# A nanobody against a penicillin-binding transpeptidase domain

Target sequence: PPLHIIEESYLQTFSHSLDFSLKISPLEQVTLLKKFNTNEFHLNSQNVFSVKNAIKIASTPNGNFYGKTGTGRVNGQDINGWFIGYVETSDNSYYFATNIQSDSNATGKKAFEITSDILKKLHIWN

Starting nanobody (VHH): QVQLVESGGGLVQAGGSLRLSCAASGSIISNSNVGWYRQAPGKQRELVAAIFSYSNANYADSVKGRFTLSRDNAKNTVYLQMNSLKPEDTAVYYCNVKTEVPYWGQGTQVTVSS

This is the structural model for those sequences.
């Protein structure tokens, strides 16, 4: 499945898929994250603050990196890894969803590592 | 049009304190990324502190523990409390509020004497 980096990032969609699909597409996931981050759902401000804190992975003076991993396991094998999140900086916000699927060793940790490498190469997050 | 009015700059001795204020003409502070930048002569503008929407403030390493960024949504104003000032803090300080587009103040001079 593709990694979607939407809007002002000018970023390529990155994906690695071995024929499994998420329940919703990476584009839908990224769209929901963007709506959440901009509070288009008009959620209670304290709840938005709490959720953002819970999914915050790292901060620098210029930005915050948020996300959540997941691993799907079948027959004792990790066959479906995903990482969904976003980076906000003073200039832009970048939303992404990474999914990897394999017969084994497809973990959320691996999806996170792949995403982190891409963000570093694109100079979005070091 | 949104206007940003900065105040609170001036001359202060090393070790002193200043509080910078940035008042916005519209109700944009509560839902926006807000922050302070500074530019010393011959240097690039650098981030000092920023509050992202629904988040705690982030600070440059050089000011952590000395500066505190806050906002007062009722007054539509952002503050930068600057304590333990050093000559290296001498710069023009700019307020920034980003919605769909960035808004900048005209800057306020902070001069820290030895």
């Amino acid at each position: 499945p593709p990694l979607h980096i939407i809007e002002e990032s000018y970023l390529q969609t990155f994906s690695h898929s071995l024929d499994f699909s998420l329940k919703i597409s990476p584009l839908e996931q990224v769209t929901l994250l963007k709506k959440f981050n901009t509070n288009e759902f008009h959620l209670n401000s304290q709840n938005v603050f709490s959720v953002k804190n819970a999914i915050k992975i790292a901060s620098t003076p210029n930005g915050n990196f948020y996300g959540k991993t997941g691993t799907g396991r079948v027959n004792g094998q990790d066959i479906n890894g995903w990482f969904i999140g976003y980076v906000e900086t003073s200039d832009n916000s970048y939303y992404f969803a990474t999914n990897i699927q394999s017969d084994s060793n497809a973990t959320g940790k691996k999806a996170f590592e792949i995403t982190s490498d891409i963000l570093k190469k694109l100079h979005i997050w070091n | 049009q949104v206007q940003l009015v900065e105040s609170g700059g001036g001359l202060v001795q090393a070790g002193g304190s200043l509080r910078l204020s940035c008042a916005a003409s519209g109700s944009i502070i509560s839902n926006s990324n807000v922050g302070w930048y500074r530019q010393a002569p011959g240097k690039q503008r650098e981030l000092v502190a920023a509050i992202f929407s629904y988040s705690n403030a982030n600070y440059a390493d050089s000011v952590k523990g000395r500066f505190t960024l806050s906002r007062d949504n009722a007054k539509n104003t952002v503050y930068l409390q600057m304590n333990s000032l050093k000559p290296e803090d001498t710069a023009v300080y700019y307020c920034n509020v980003k919605t769909e587009v960035p808004y900048w103040g005209q800057g306020t001079q902070v001069t820290v004497s030895s």

## The site

The target is a penicillin-binding transpeptidase domain-containing protein from Eubacteriales, possibly just one domain of it. Residues are numbered sequentially along each chain, without an antibody numbering scheme. All structures and effects here are computed, and none has been checked by experiment.

The site includes a helical patch around the target's S45, V48, F49 and K52, a turn from T60 to N64, and a strand and loop from E88 to D91. The starting binder meets it mostly through CDR2: Y54 lies on the helical patch, N58 hydrogen-bonds to the turn, and F52 packs between the turn and E88 to S90. K98 of CDR3 and framework residues Y37 and L47 also touch the target.

## The middle of CDR2

Round 1 tries F52→Y, which is predicted to diminish binding. The ring keeps its packing on the target's N62, G63, E88, T89 and S90, and tyrosine adds hydrogen bonds to the backbone of P61, N62 and G63. These contacts do not explain the loss.

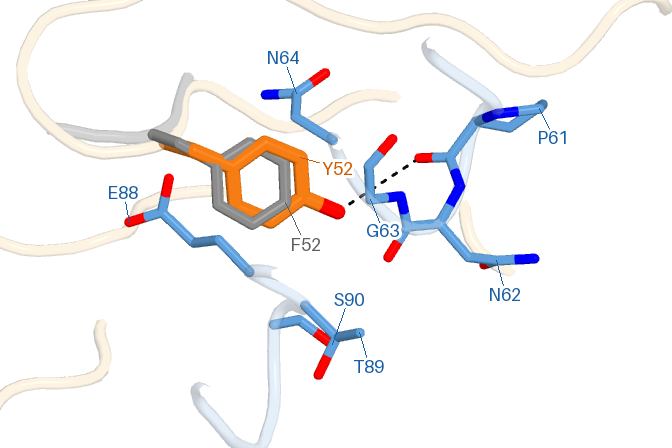
F52→Y beside target P61 to N64 and E88 to S90, with the old side chain gray, the new one orange and the target's residues blue. Throughout, dashed lines are the polar contacts of just the one model drawn; some don't hold up in repeat predictions, and the text doesn't count them.

In round 2, Y54→R is disfavored by the calculation. Tyrosine hydrogen-bonds to the target's N39 and packs on N39, S45 and V48. With the flexible, charged arginine in its place, the binder has no reliable pose in this background.

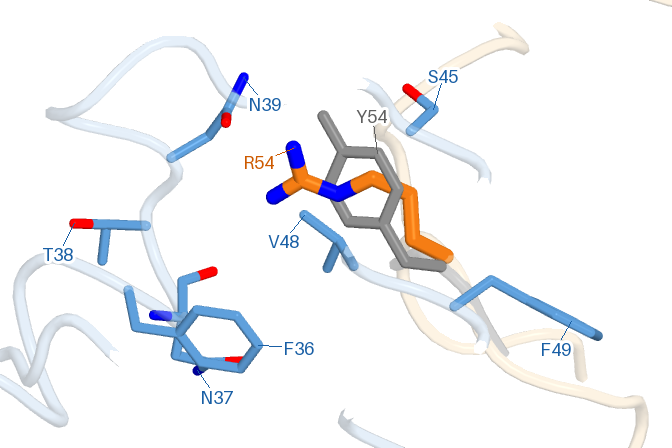
Y54→R near target N39, S45, V48 and F49.

Round 3 makes S53→R, and predicted affinity is higher. The backbone hydrogen bond to the target's K52 stays, and the longer side chain packs on T38. That reach may outweigh the packing lost between binder L47 and target P61 and between binder K98 and target D91. The R53 design becomes the running best.

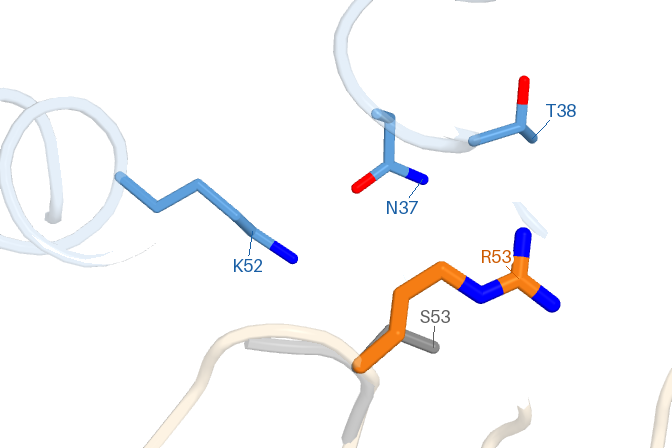
S53→R with target N37, T38 and K52.

Round 4 repeats F52→Y, now alongside R53, and predicted affinity is much lower. Phenylalanine packs on the target's G63 and E88 to S90, whereas the tyrosine variant cannot be placed with confidence.

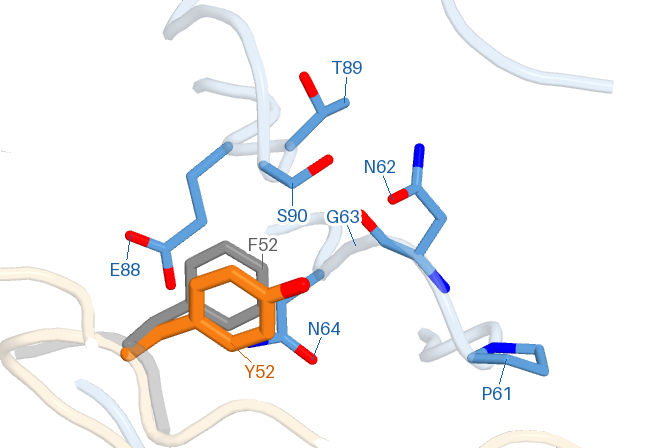
F52→Y laid onto the earlier design's pose, among target P61 to N64 and E88 to S90.

## CDR1, CDR3 and the far end of CDR2

N31→D, in round 5, is strongly disfavored by the calculation. This CDR1 residue only grazes the target, at T38 before and N39 after, but binder S55 loses its hydrogen bonds to the target's K52 and Y66. The added negative charge may disturb how neighboring CDR2 sits.

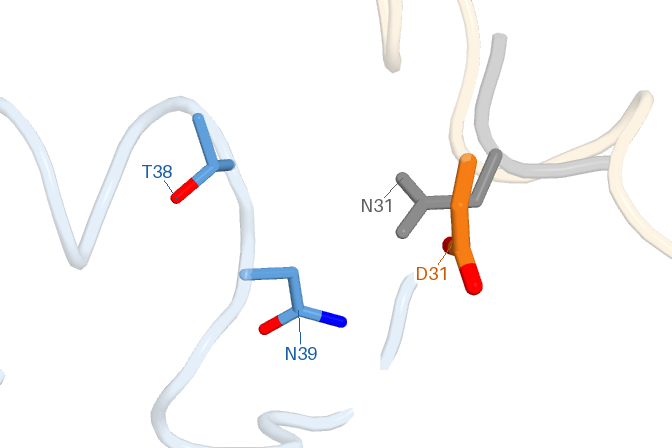
N31→D next to target T38 and N39.

Round 6 tests N58→M, which is predicted to diminish binding sharply. The asparagine hydrogen-bonds to the target's N64 and the backbone of T60 and G63, and it packs on P61. Methionine lacks the amide for this network, a likely reason why no dependable pose emerges.

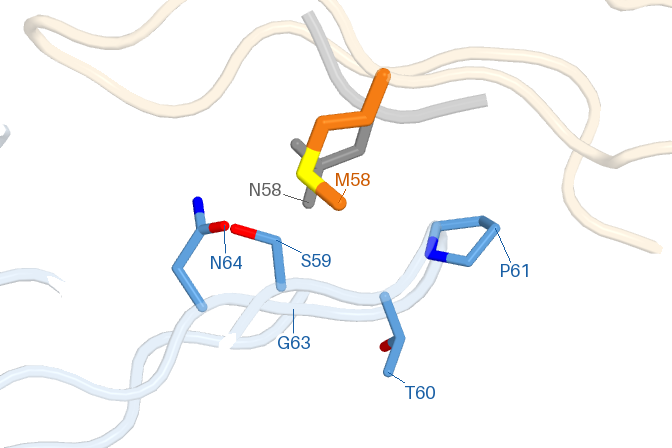
N58→M by target S59, T60, P61, G63 and N64.

For N31→D/K98→R in round 7, predicted affinity is far lower. In the running best, N31 brushes the target's T38 and K98 hydrogen-bonds to the backbone of D91; the variant's placement is uncertain. N31→D is already costly alone, so little can be concluded about arginine at 98.

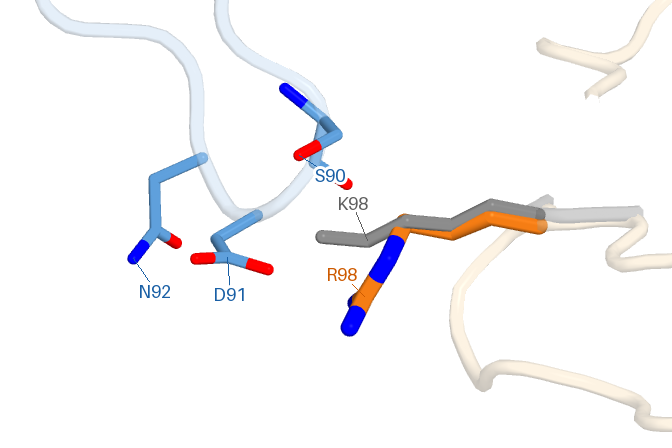
K98→R laid onto the earlier design's pose, near target S90, D91 and N92.

Round 8 combines Y54→R/K98→R, a pair the calculation heavily disfavors. It replaces both the ring on the target's N39, S45 and V48 and the lysine at D91, and yields no trustworthy pose. The two effects cannot be separated.

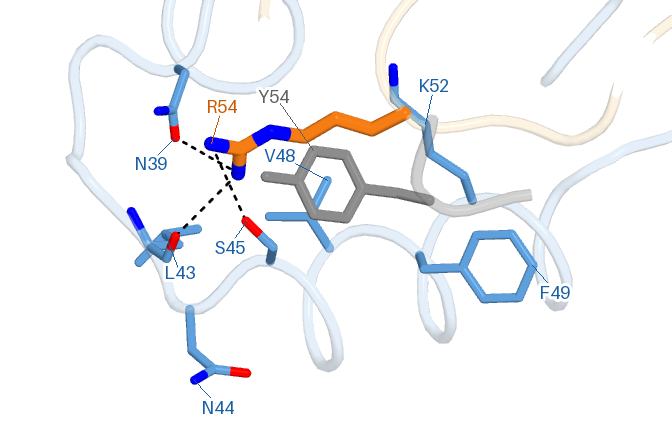
Y54→R near target N39, L43, S45, V48 and K52.

In round 9, N31→I/N56→L is predicted to diminish binding greatly. The binder adopts a different pose: I31 has no stable contact, and position 56 leaves the target's F49 for I57, T69, K109 and F112. Swapping two amides for hydrophobic side chains may encourage this other arrangement.

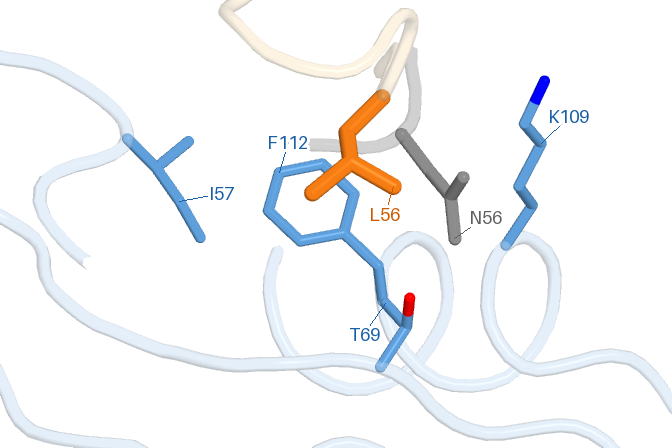
N56→L with target I57, T69, K109 and F112, the old binder laid onto the new pose.

## CDR2 across the turn and the helical patch

Round 10 introduces F52→W/N58→T, and predicted affinity is lower. The bulkier W52 gains the target's N64 but gives up S90, while T58 merely skims S59 where asparagine bonded to the turn. The pose shifts, and new contacts such as binder N33 to target E88 come with the loss of binder S55's hydrogen bonds. Either mutation could be responsible.

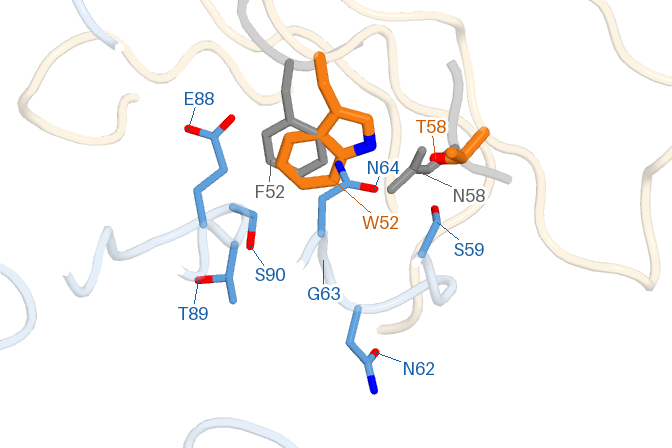
F52→W/N58→T among target S59, N62 to N64 and E88 to S90.

Round 11 pairs F52→Y/Y54→R, which is predicted to boost binding. Y52 hydrogen-bonds to the backbone of the target's P61 and packs on P61 to G63, T89 and S90. R54 gives up N39 but still packs on S45 and V48, and it hydrogen-bonds to S45, to the L43 backbone and, through its own backbone, to K52. In CDR1, N31 and N33 gain bonds to the target backbone at N37 and T89, while binder R53 loses its bond to K52 and S55 its bonds to K52 and Y66.

Each mutation is disfavored in its earlier rounds, so neither earns the credit alone. Together, with R53 present, they may let CDR2 settle where the hydroxyl and guanidinium both find partners. Y52, R53 and R54 carry forward as the running best.

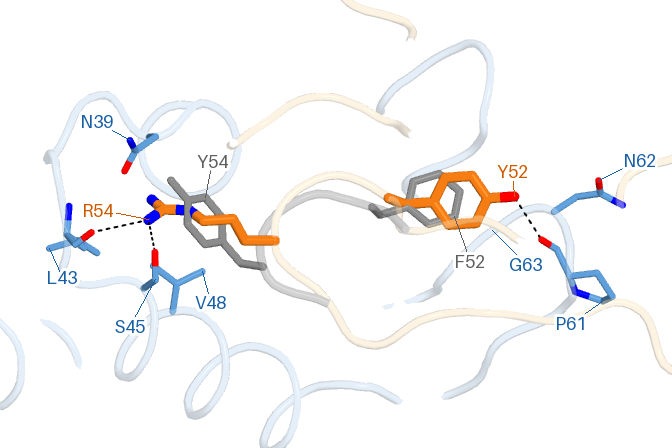
F52→Y/Y54→R with target N39, L43, S45, V48 and P61 to G63.

With N31→D/R54→Y in round 12, predicted affinity is much lower. The mutations remove the amide bonded to the target's N37 backbone and the arginine bonded to L43 and S45, and the pose becomes uncertain. Both N31→D and the Y52, Y54 combination fare badly in earlier rounds, so both may contribute.

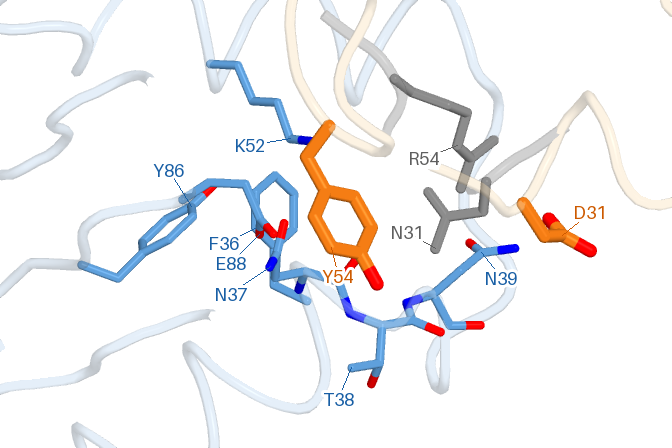
N31→D/R54→Y laid onto the earlier design's pose, near target N37, T38, N39, K52 and E88.

## Charged and amide contacts around the site

K98→Y, in round 13, is strongly disfavored by the calculation. The lysine packs on the target's D91 and hydrogen-bonds to its backbone, whereas tyrosine gives no reliable pose. A slender, positive side chain probably suits this acidic loop better than a rigid ring.

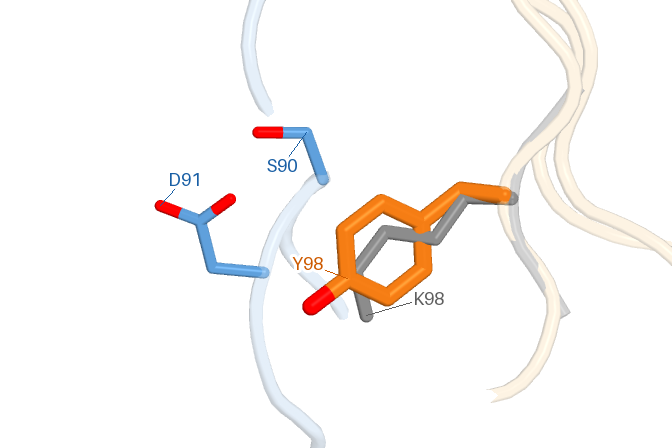
K98→Y laid onto the earlier design's pose, beside target S90 and D91.

Round 14 makes R54→D/Y59→L, predicted to diminish binding severely, and the binder cannot be placed with confidence. Short, negative aspartate is unlikely to reproduce arginine's bonds to the target's L43 and S45. Binder Y59 only grazes target P61, which makes position 54 the likelier cause, though it is not isolated.

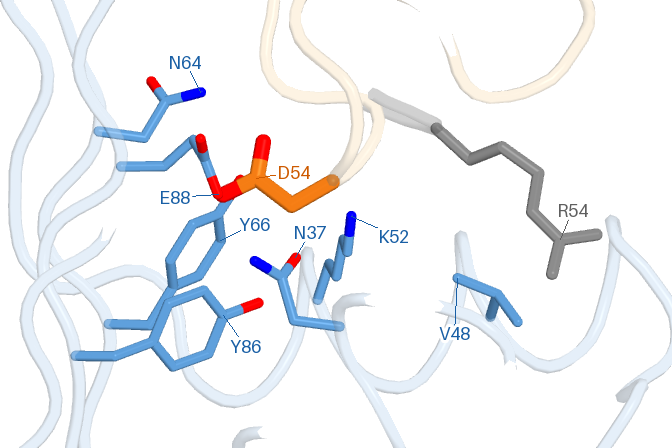
R54→D laid onto the earlier design's pose, with target V48, K52, Y66 and E88.

In round 15, N58→Q leaves predicted affinity far lower. Glutamine still bonds to the target's N64 and T60 backbone and adds S59, but it loses the G63 bond and the packing on P61. New bonds from binder N31 and N33 to target T38 and E88 do not compensate. Taken with the methionine and threonine variants, this suggests that the turn needs an amide at asparagine's length.

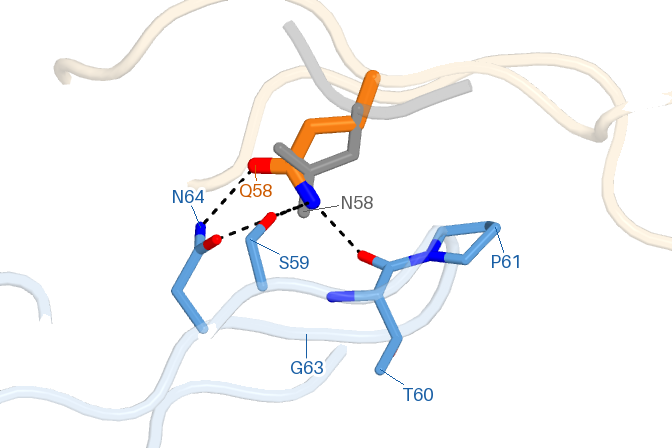
N58→Q by target S59, T60, P61, G63 and N64.

Round 16 tests R53→N, which the calculation heavily disfavors. In the running best, arginine packs on the target's N37 and E88 and forms a salt bridge with E88. Asparagine hydrogen-bonds to N37 instead, and despite small gains elsewhere, binder N31 loses its bond to N37 and R54 its bond to K52. As with serine, a short neutral side chain seems to lack the reach and charge useful here.

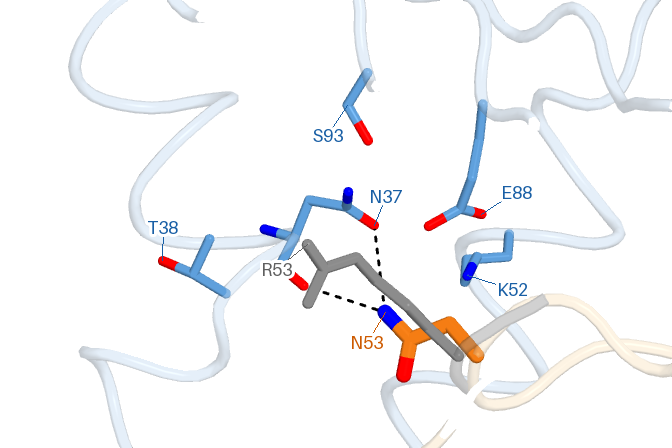
R53→N with target N37, T38, K52 and E88.

## The resulting design

The overall best is the round 11 design, carrying F52→Y/S53→R/Y54→R. Its predicted affinity is far higher than the starting nanobody's, and its interface is modelled with confidence.

Final sequence: QVQLVESGGGLVQAGGSLRLSCAASGSIISNSNVGWYRQAPGKQRELVAAIYRRSNANYADSVKGRFTLSRDNAKNTVYLQMNSLKPEDTAVYYCNVKTEVPYWGQGTQVTVSS

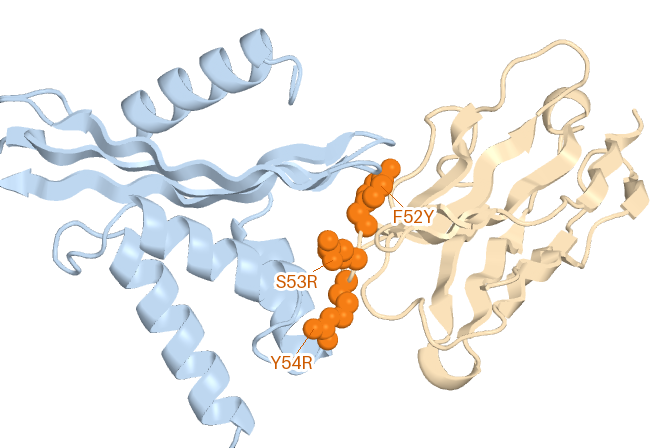
The whole final complex, with the target pale blue, the binder pale orange and the side chains that differ from the start as orange spheres.

## What the target wants

The predictions favor an interface carried by CDR2. Binder position 53 does best with a long, positive side chain that can reach the target's E88, and position 58 with asparagine against the T60 to N64 turn. Tyrosine at 52 on that turn and arginine at 54 on the helical patch are favored as a pair, in the presence of R53. Around them, the favored design keeps K98 on the target's D91, L47 on P61 and N62, and small amides at 31, 33 and 56 that hydrogen-bond to the target.

The calculation argues against aspartate at binder position 31, a ring at 98, a short neutral residue at 53, a longer side chain at 58, and hydrophobic replacements at 31 and 56 together. Extra hydrogen bonds alone do not ensure higher predicted affinity, and a mutation disfavored by itself may still be favored with the right neighbors.